# Fitting an antibody to a bacterial SnoaL-like domain protein

How can a binder cover greasy side chains when charged groups lie right beside them? This site on a bacterial SnoaL-like domain protein mixes hydrophobic residues with aspartates and glutamates, which are costly to strip of water unless they find new polar partners.

Target sequence: MDAEHTLLQRLRAANEAWTQGRPEEVAEFFHPSVVMAAPDGRVLVRGRVEMVQSFVDYAEGARTVRFEEFEHRVQVSGDTAVVSYLFEVEYVVLEEPGVNHVERGRELLVFARGGERDDWTVIWREQTPLDAPELD

Starting antibody Fv: VH: QVQLQESGPGLVKPSETLSLTCSVSGASMRFGNWIWIRQPAGKGLEWIGRFPIGFWIDYNPSLRSRVTMSVDTSKNQFSLKLTSVTAADTAVYYCARGLGFSISNVYLHYWGQGTLVTVSS VL: DIQMTQSPATLSASVGDRVSITCRASQSIGSFLAWYQQKPGKAPKLLIYKASILYSGVPSRFSGSGSGSEFTLTISSLQPDDFAIYYCQQSLSEPFTFGQGTKVEIK

Predicted complex (target, then binder):
């Protein structure tokens, strides 16, 4: 029972799902009351339904060329965990298919679980944009 | 081809509400960033606000108390209302679209042709 | 708000000249910067994004450089079509503010 292994496997599965055209599968990754916030604290997305819809919108408007995640950091404290990692995504917007977009960032995720069950779900999500795969 | 077209009254009386609509063709309103920008005669560009990916709308703090944006996905349109206008609100108003799926990296790939709104008695 | 300051305000130049326009941000914005060209009576057009990447269809005589808080737009050999007003815009955080503009005019 390795919480870090479980958390990273859930993260990898979620990232595989939306990047491979199965965006609705991310629903099980998120708590019903999940929040996505900007680095300045503004709430951008509230709730699992809106969160999943953002991935559906991406999958309908774009095609992922490449997705990489690296430099994972995990802190587990009881039934709460924090996972941060760097990502790079390359995608094509279907509306303008001759241009590839490359976006880099750091994602911070706060997970919670119900007691000692391995039902970790994300309750808080943040992304910080980066120019390169180095920390600011 | 994404095309954007502003429409609305070209003349608005002081203290009344400026209302503009941007009609969108060639793209779904579910994707990208949808923006209003204005430019007073002989002056620079001013960001009014955007409808980001998802459901959050954010406005320029200097205009926030007077600005409302709305989206009608069934008509593929988004709108701007600016209340209590004065002569200082006379400008060319542009609607614009940014591509991408990030809360930052908003670059304005498509612009409408602009529409002049004059605030005068 | 992040303030964007351009210099010079006006630049007089001849066809064939190499010209440079500077944009300074009030804080570090990494490479989250765009350049736009606006001709009289027309909407602006995107030239460069992410500080240095040319948008599709932009002539190769345009180039952008810089990161952090200082950025430069360079036109290597000015053409008649390049007399316009140029704006920088930061894209790190809202409001995504513009510089005040630089007018490039015929000498």
């Amino acid at each position: 029972m390795d919480a870090e292994h479980t958390l990273l496997q859930r993260l990898r599965a979620a990232n595989e799902a939306w990047t491979q055209g199965r965006p609705e599968e991310v629903a099980e990754f998120f708590h019903p009351s999940v929040v996505m916030a900007a680095p300045d604290g503004r709430v951008l997305v509230r709730g699992r339904v809106e969160m999943v819809q953002s991935f559906v919108d991406y999958a309908e408007g774009a095609r992922t060329v490449r997705f990489e995640e690296f430099e994972h950091r995990v802190q587990v404290s009881g039934d709460t965990a924090v996972v941060s990692y760097l990502f790079e995504v390359e995608y094509v917007v279907l509306e303008e298919p001759g241009v590839n977009h490359v976006e880099r960032g750091r994602e911070l995720l706060v997970f919670a679980r119900g007691g000692e069950r391995d039902d970790w779900t994300v309750i808080w999500r943040e992304q910080t944009p980066l120019d390169a795969p180095e920390l600011d | 081809q994404v095309q954007l077209q502003e429409s609305g009254p070209g003349l608005v009386k002081p203290s009344e509400t400026l209302s503009l609509t941007c009609s969108v063709s060639g793209a779904s309103m579910r994707f990208g960033n949808w923006i209003w920008i204005r430019q007073p005669a002989g002056k620079g560009l001013e960001w009014i606000g955007r409808f980001p990916i998802g459901f959050w709308i954010d406005y320029n703090p200097s205009l926030r108390s007077r600005v409302t944006m709305s989206v009608d996905t069934s008509k593929n349109q988004f709108s701007l209302k600016l209340t209590s206008v004065t002569a200082a609100d006379t400008a060319v108003y542009y609607c614009a679209r940014g591509l991408g799926f990030s809360i930052s990296n908003v670059y304005l790939h498509y612009w409408g042709q602009g529409t002049l709104v004059t605030v005068s008695s | 708000d992040i303030q964007m300051t351009q210099s010079p305000a006006t630049l007089s130049a001849s066809v064939g000249d190499r010209v440079s326009i500077t944009c300074r941000a009030s804080q570090s914005i990494g490479s989250f910067l765009a350049w736009y060209q606006q001709k009289p009576g027309k909407a602006p057009k995107l030239l460069i994004y992410k500080a240095s990447i040319l948008y599709s269809g932009v002539p190769s005589r345009f180039s952008g450089s810089g990161s952090g808080s200082e950025f430069t737009l360079t036109i290597s050999s000015l053409q008649p079509d390049d007399f316009a007003i140029y704006y920088c815009q930061q894209s790190l955080s809202e409001p995504f503010t513009f510089g005040q503009g630089t007018k490039v005019e015929i000498k």

All structures and binding outcomes here are computed from modelled interfaces, not measured. Numbering runs sequentially along each chain, without a standard antibody scheme.

## 1. Heavy-chain S28Y

Problem: What's the verdict on heavy-chain S28Y?

Solution: Favourable: predicted binding improves. The CDR-H1 serine has no stable partner, whereas tyrosine hydrogen-bonds to target Asp57 and rests against Asp57 and Glu60. Its reach to this helix apparently outweighs losses elsewhere, including the salt bridge from heavy-chain Arg30 to target Glu60. This variant becomes the current lead.

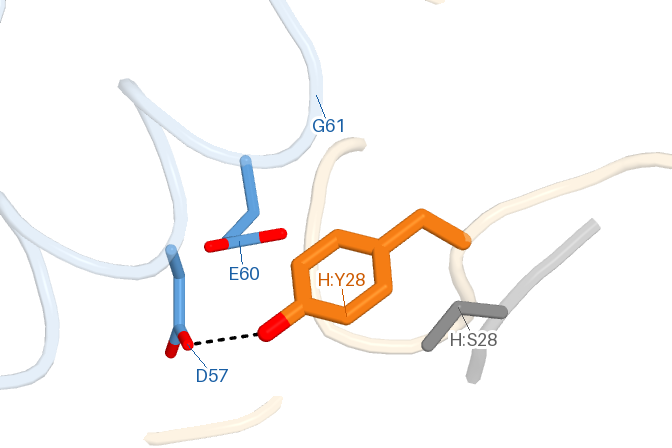
Heavy-chain S28Y, with the old side chain gray, the new one orange, and target Asp57, Glu60 and Gly61 blue. Here and below, any dashes link polar atoms that lie close in one sampled model; some don't hold up in repeat predictions, and the text doesn't count them.

## 2. Heavy-chain W56F

Problem: Does heavy-chain W56F confer improved recognition of the target?

Solution: No; predicted recognition is essentially unaffected. Both CDR-H2 residues cover target Val43 and Leu44 and share a backbone hydrogen bond with Leu44, while phenylalanine also meets target Arg46. The smaller ring seems sufficient, but tryptophan stays.

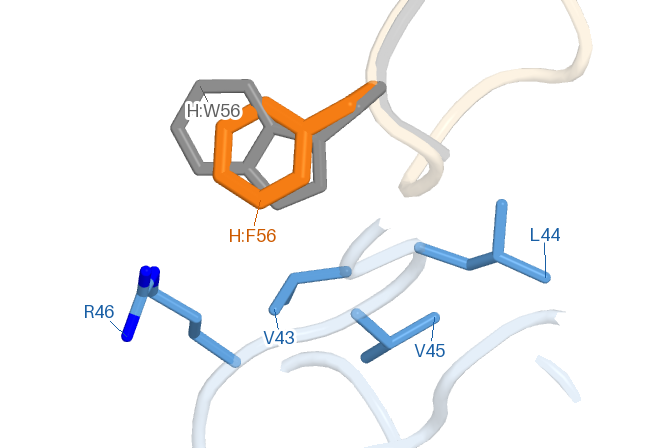
Heavy-chain W56F beside target Val43, Leu44, Val45 and Arg46.

## 3. Heavy-chain Y28N and R30S, light-chain K50E

Problem: Do heavy-chain Y28N and R30S with light-chain K50E compromise binding relative to the current lead?

Solution: Yes, they compromise predicted binding. The shorter heavy-chain residues give up the hydrogen bond, packing and salt bridge at target Asp57. In CDR-L2, glutamate cannot replace lysine's hydrogen bond to the target Val102 backbone. Any of these losses could contribute, and none of the mutations is kept.

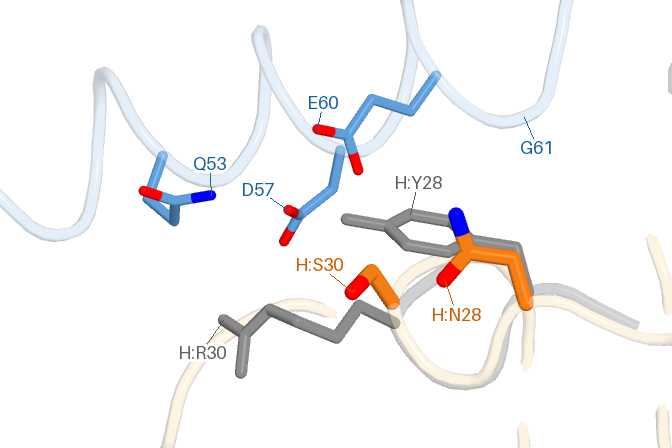
Heavy-chain Y28N and R30S near target Gln53, Asp57, Glu60 and Gly61.

## 4. Heavy-chain F55Y

Problem: After heavy-chain F55Y, how well does this antibody bind?

Solution: About as well as before, according to the prediction. The CDR-H2 ring still leans on target Val45 and adds Leu44, but its new hydroxyl finds no hydrogen-bond partner on the target. The current lead stands.

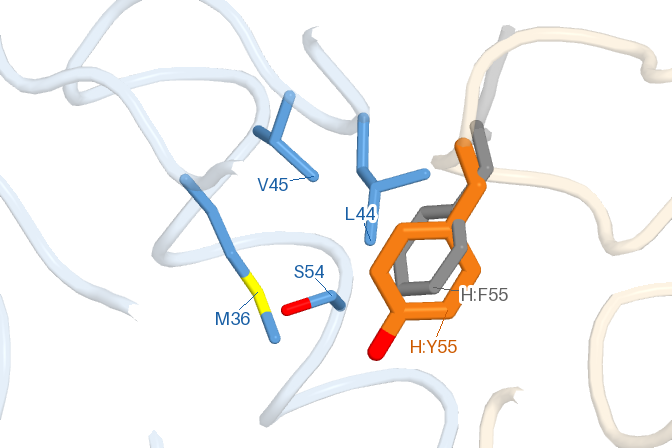
Heavy-chain F55Y with target Met36, Leu44, Val45 and Ser54.

## 5. Heavy-chain P52K

Problem: Does the heavy-chain P52K variant show enhanced affinity over the current lead?

Solution: Yes, predicted affinity is enhanced. Neither CDR-H2 residue makes lasting contact with the target. Elsewhere, hydrogen bonds appear from the heavy-chain Leu99 backbone to target Tyr91 and from heavy-chain Ser102 to target Glu103. Replacing rigid proline may let the loops settle differently. The mutation is carried forward.

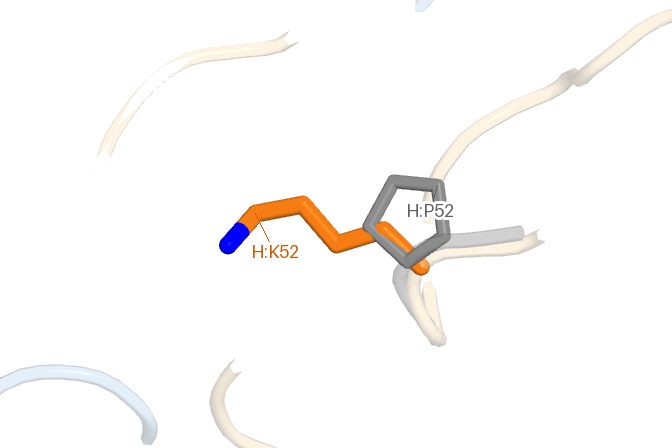
Heavy-chain P52K, with no target residue close enough to draw.

## 6. Light-chain G30R

Problem: What's the verdict on light-chain G30R?

Solution: Neutral, with predicted binding about unchanged. The CDR-L1 glycine only grazes target Asp131, while arginine hydrogen-bonds to the target Pro129 backbone. Losses elsewhere, including the bond between heavy-chain Leu99 and target Tyr91, may offset that gain. This variant is set aside.

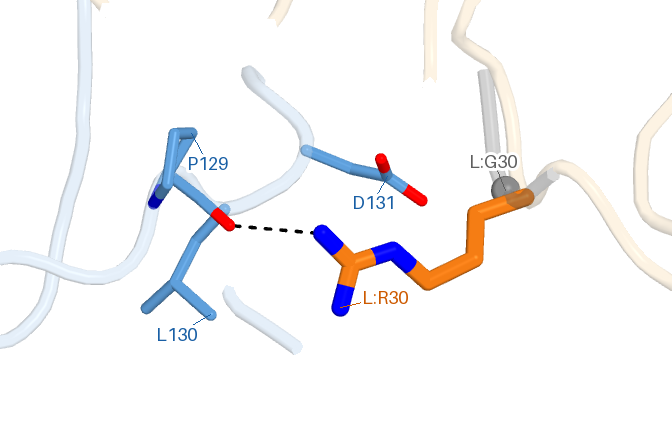
Light-chain G30R beside target Pro129, Leu130 and Asp131.

## 7. Heavy-chain I103Y

Problem: Does heavy-chain I103Y improve recognition of the target?

Solution: No; modelled recognition stays level. In CDR-H3, tyrosine preserves isoleucine's contact with target Leu44, adds Ala38 and hydrogen-bonds to Arg42. Heavy-chain His109 meanwhile leaves target His101, perhaps cancelling the benefit. Isoleucine stays.

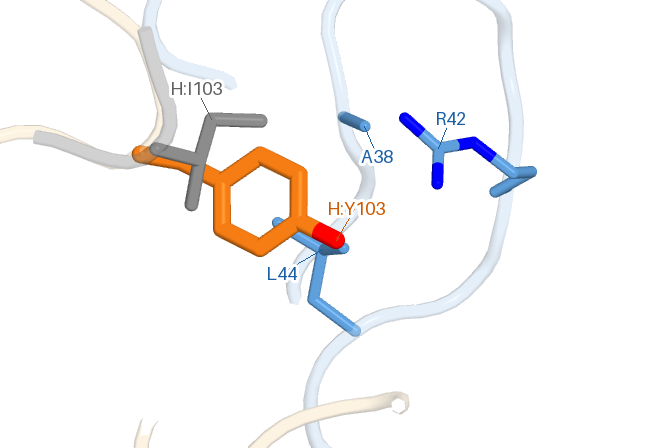
Heavy-chain I103Y with target Ala38, Arg42 and Leu44.

## 8. Heavy-chain Y28R and F101H, light-chain K50S

Problem: Do heavy-chain Y28R and F101H with light-chain K50S compromise binding?

Solution: Yes, binding is predicted to weaken. Heavy-chain Phe101 in CDR-H3 nestles against target Trp18, Tyr58, Tyr91 and Glu103. Histidine keeps the backbone hydrogen bonds but packs only against Tyr58, and may be too polar for this aromatic patch.

Heavy-chain Arg28 trades tyrosine's hold on target Asp57 for backbone-mediated bonds with Glu60 and Glu95, and light-chain Ser50 loses target Val102. These effects cannot be separated, and the variant is dropped.

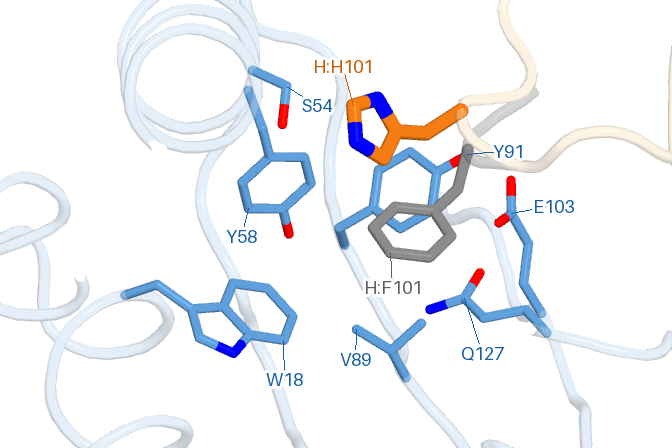
Heavy-chain F101H among target residues including Trp18, Tyr58, Tyr91 and Glu103.

## 9. Heavy-chain A27H

Problem: After heavy-chain A27H, how well does this antibody bind?

Solution: It is expected to bind far less well. The CDR-H1 alanine only brushes target Glu95, whereas histidine bonds to it through its own backbone. However, heavy-chain Leu99 loses its bond to target Tyr91, and heavy-chain His109 leaves target His101. The same losses are tolerated in variant 6, so the contacts do not explain so large a drop. Alanine stays.

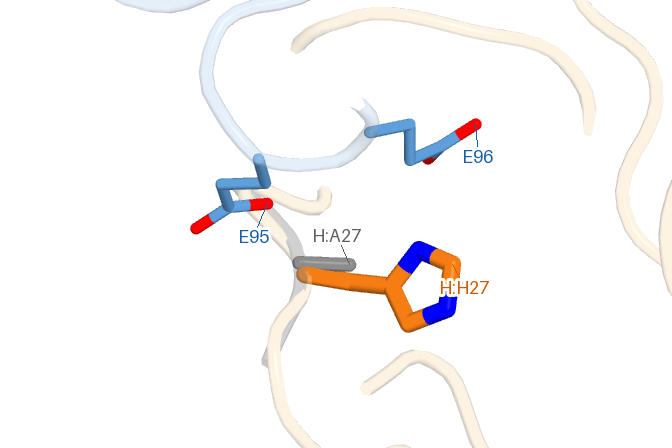
Heavy-chain A27H near target Glu95 and Glu96.

## 10. Light-chain S31K

Problem: Does the light-chain S31K variant show enhanced affinity?

Solution: No, computed affinity is comparable. Both CDR-L1 residues lie against target Asp131, but lysine loses serine's backbone hydrogen bond and forms no salt bridge, despite its complementary charge. Serine is retained.

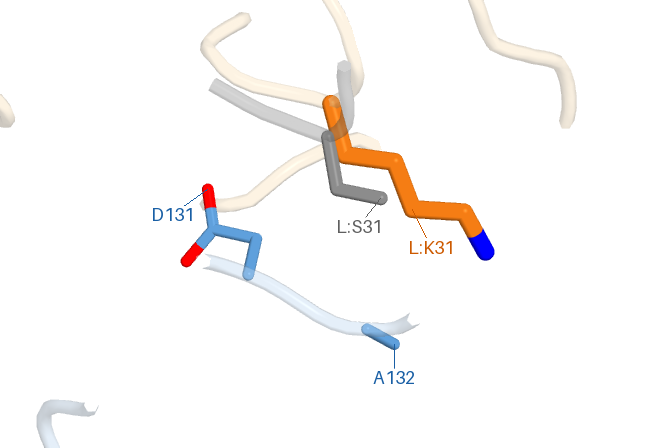
Light-chain S31K beside target Asp131 and Ala132.

## 11. Heavy-chain L99K

Problem: What's the verdict on heavy-chain L99K?

Solution: Unfavourable, with weaker predicted binding. The CDR-H3 leucine fits against target Val93, Glu95, Glu96 and His101, and its backbone bonds to Tyr91. Lysine holds only His101, adding a hydrogen bond there. Despite the nearby acids, this spot appears to prefer a branched hydrophobic residue, and leucine stays.

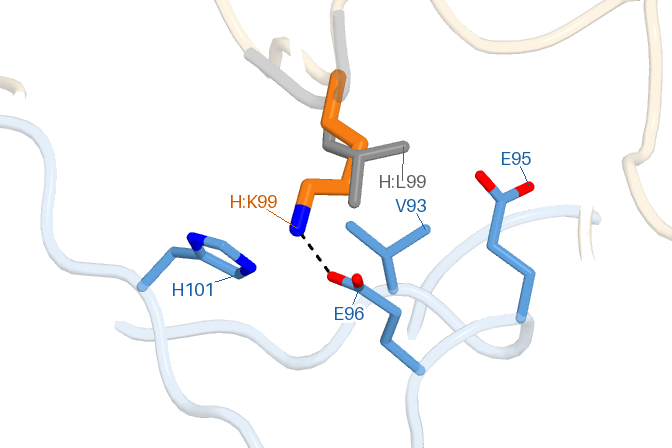
Heavy-chain L99K with target Val93, Glu95, Glu96 and His101.

## 12. Light-chain Y49T

Problem: Does light-chain Y49T confer improved recognition?

Solution: No; predicted recognition hardly changes. This framework tyrosine only skims target Asn100, and threonine has no persistent contact, so the ring probably contributes little directly. The current lead stands.

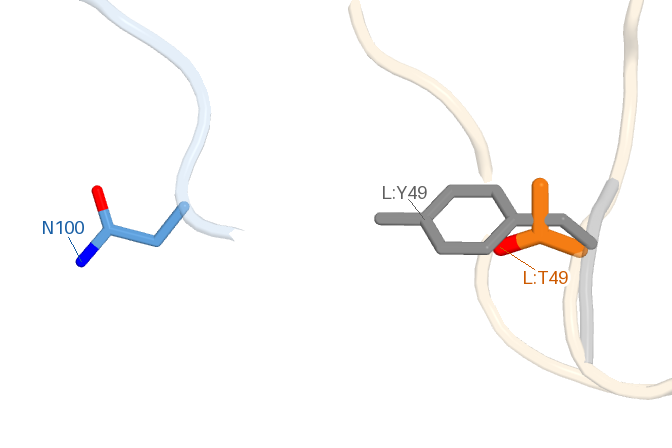
Light-chain Y49T near target Asn100.

## 13. Heavy-chain I57R

Problem: Does heavy-chain I57R compromise binding relative to the current lead?

Solution: No, it is predicted to match it. Neither CDR-H2 residue engages the target consistently, so the added charge has no partner across the interface. The mutation is not kept.

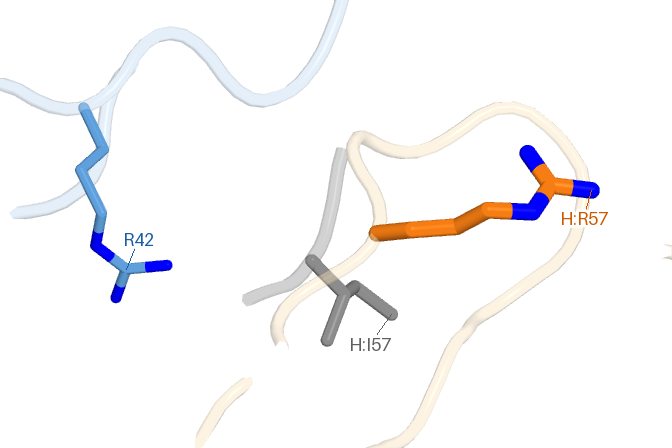
Heavy-chain I57R near target Arg42.

## 14. Heavy-chain F55I and F101I, light-chain G30R

Problem: After heavy-chain F55I and F101I with light-chain G30R, how well does this antibody bind?

Solution: It is expected to bind better. Heavy-chain Ile101 loses target Trp18 and the backbone bond to Tyr91, yet still fits against Tyr58, Tyr91 and Glu103. Heavy-chain Ile55 largely gives up phenylalanine's packing against target Met36, Val45 and Ser54. Light-chain Arg30 again bonds to the target Pro129 backbone, while heavy-chain Ser102 and Asn105 gain packing against target Pro129 and Glu103, respectively.

G30R alone is neutral in variant 6, so the gain presumably involves one or both isoleucines, though no single mutation can be credited. All three enter the current lead.

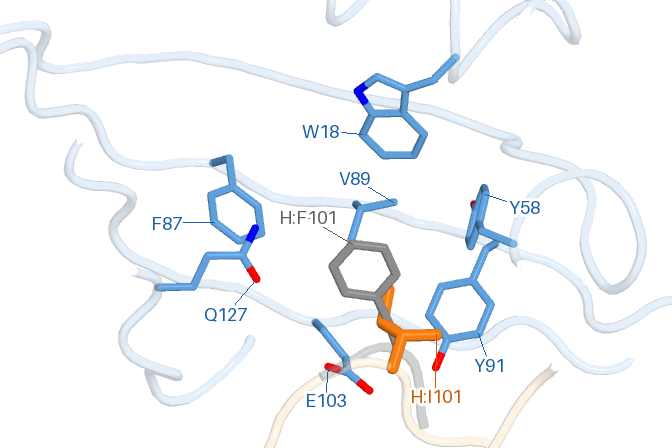
Heavy-chain F101I among target residues including Trp18, Tyr58, Tyr91 and Glu103.

## 15. Heavy-chain K52P

Problem: Does the heavy-chain K52P variant show enhanced affinity?

Solution: No, predicted affinity is diminished. Again, neither residue holds the target directly. With proline restored, heavy-chain Ser102 and Asn105 lose their new packing, although heavy-chain Ile103 gains target Ala38 and Pro39. This supports an indirect influence on CDR-H3, and lysine stays.

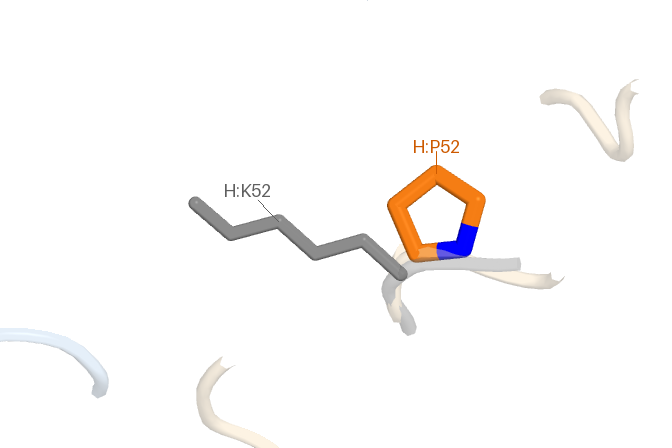
Heavy-chain K52P, with no target residue near enough to show.

## 16. Heavy-chain N105Y

Problem: What's the verdict on heavy-chain N105Y?

Solution: Neutral: modelled binding is about the same. In CDR-H3, tyrosine exchanges asparagine's hydrogen bond to target Glu103 for bonds to the target backbone at Arg104 and Leu130, and extends its packing to Pro129 and Ala132. The trade appears even, and asparagine remains.

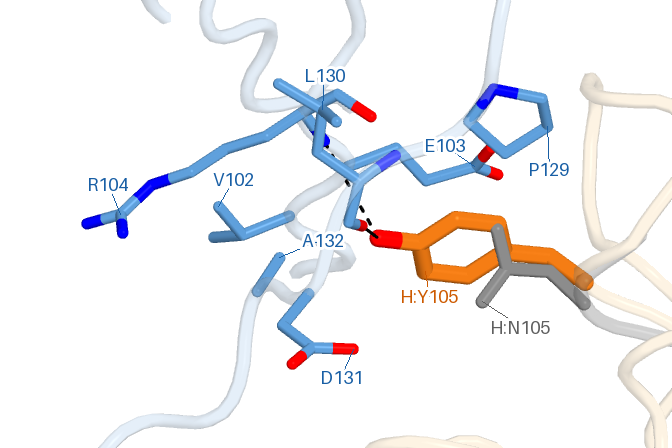
Heavy-chain N105Y with target residues including Glu103, Arg104, Pro129, Leu130 and Ala132.

## 17. Heavy-chain G54E and G100V, light-chain Y55F

Problem: Do heavy-chain G54E and G100V with light-chain Y55F improve recognition?

Solution: No, predicted recognition worsens sharply. Replacing a glycine that scarcely meets the target, heavy-chain Glu54 in CDR-H2 brings a like charge near target Glu50. Heavy-chain Val100 in CDR-H3 presses on target Glu103, which loses its contacts with heavy-chain Asn105. Light-chain Phe55 in CDR-L2 still covers target Glu96 but lacks the hydroxyl that bonds to it. Repulsion, crowding and lost hydrogen bonds may all contribute, and the variant is dropped.

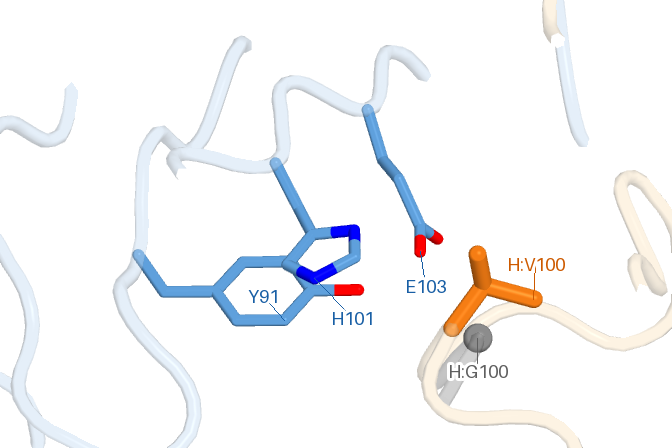
Heavy-chain G100V beside target Tyr91, His101 and Glu103.

## What this target wants from a binder

The best design is variant 14, carrying heavy-chain S28Y, P52K, F55I and F101I with light-chain G30R. It is predicted to bind far better than the starting antibody, through a confidently modelled interface.

Final sequence: VH: QVQLQESGPGLVKPSETLSLTCSVSGAYMRFGNWIWIRQPAGKGLEWIGRFKIGIWIDYNPSLRSRVTMSVDTSKNQFSLKLTSVTAADTAVYYCARGLGISISNVYLHYWGQGTLVTVSS VL: DIQMTQSPATLSASVGDRVSITCRASQSIRSFLAWYQQKPGKAPKLLIYKASILYSGVPSRFSGSGSGSEFTLTISSLQPDDFAIYYCQQSLSEPFTFGQGTKVEIK

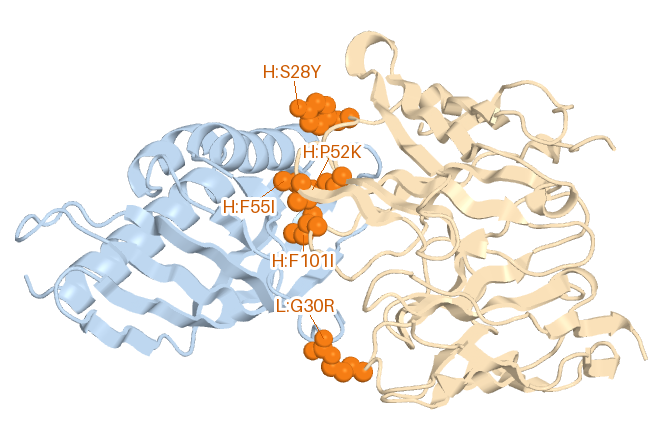
The final complex, with the target pale blue, the binder pale orange, and side chains that differ from the start as orange spheres.

The predictions favor a hydrophobic centre, with heavy-chain Leu99 against target Val93 and His101, and heavy-chain Phe31 and Ile101 against target Tyr58 and Tyr91. Hydrogen bonds from the CDR-H3 backbone to target Tyr91 and Glu103 accompany this packing. Away from the contact surface, lysine is preferred to proline at heavy-chain position 52.

Around that centre, the favored designs supply well-placed polar partners: heavy-chain Tyr28 and Arg30 for target Asp57, heavy-chain Arg97 for target Glu95, light-chain Tyr55 for target Glu96, and light-chain Lys50 for the target Val102 backbone. Of these, only the benefit of heavy-chain Tyr28 is isolated by a single mutation.

The predictions argue against histidine at heavy-chain position 27 and lysine at 99. More tentatively, they favor keeping glycine at heavy-chain positions 54 and 100 and a nonpolar residue at 101. Extra positive charge or a larger ring does not by itself improve predicted binding, even on this acidic surface.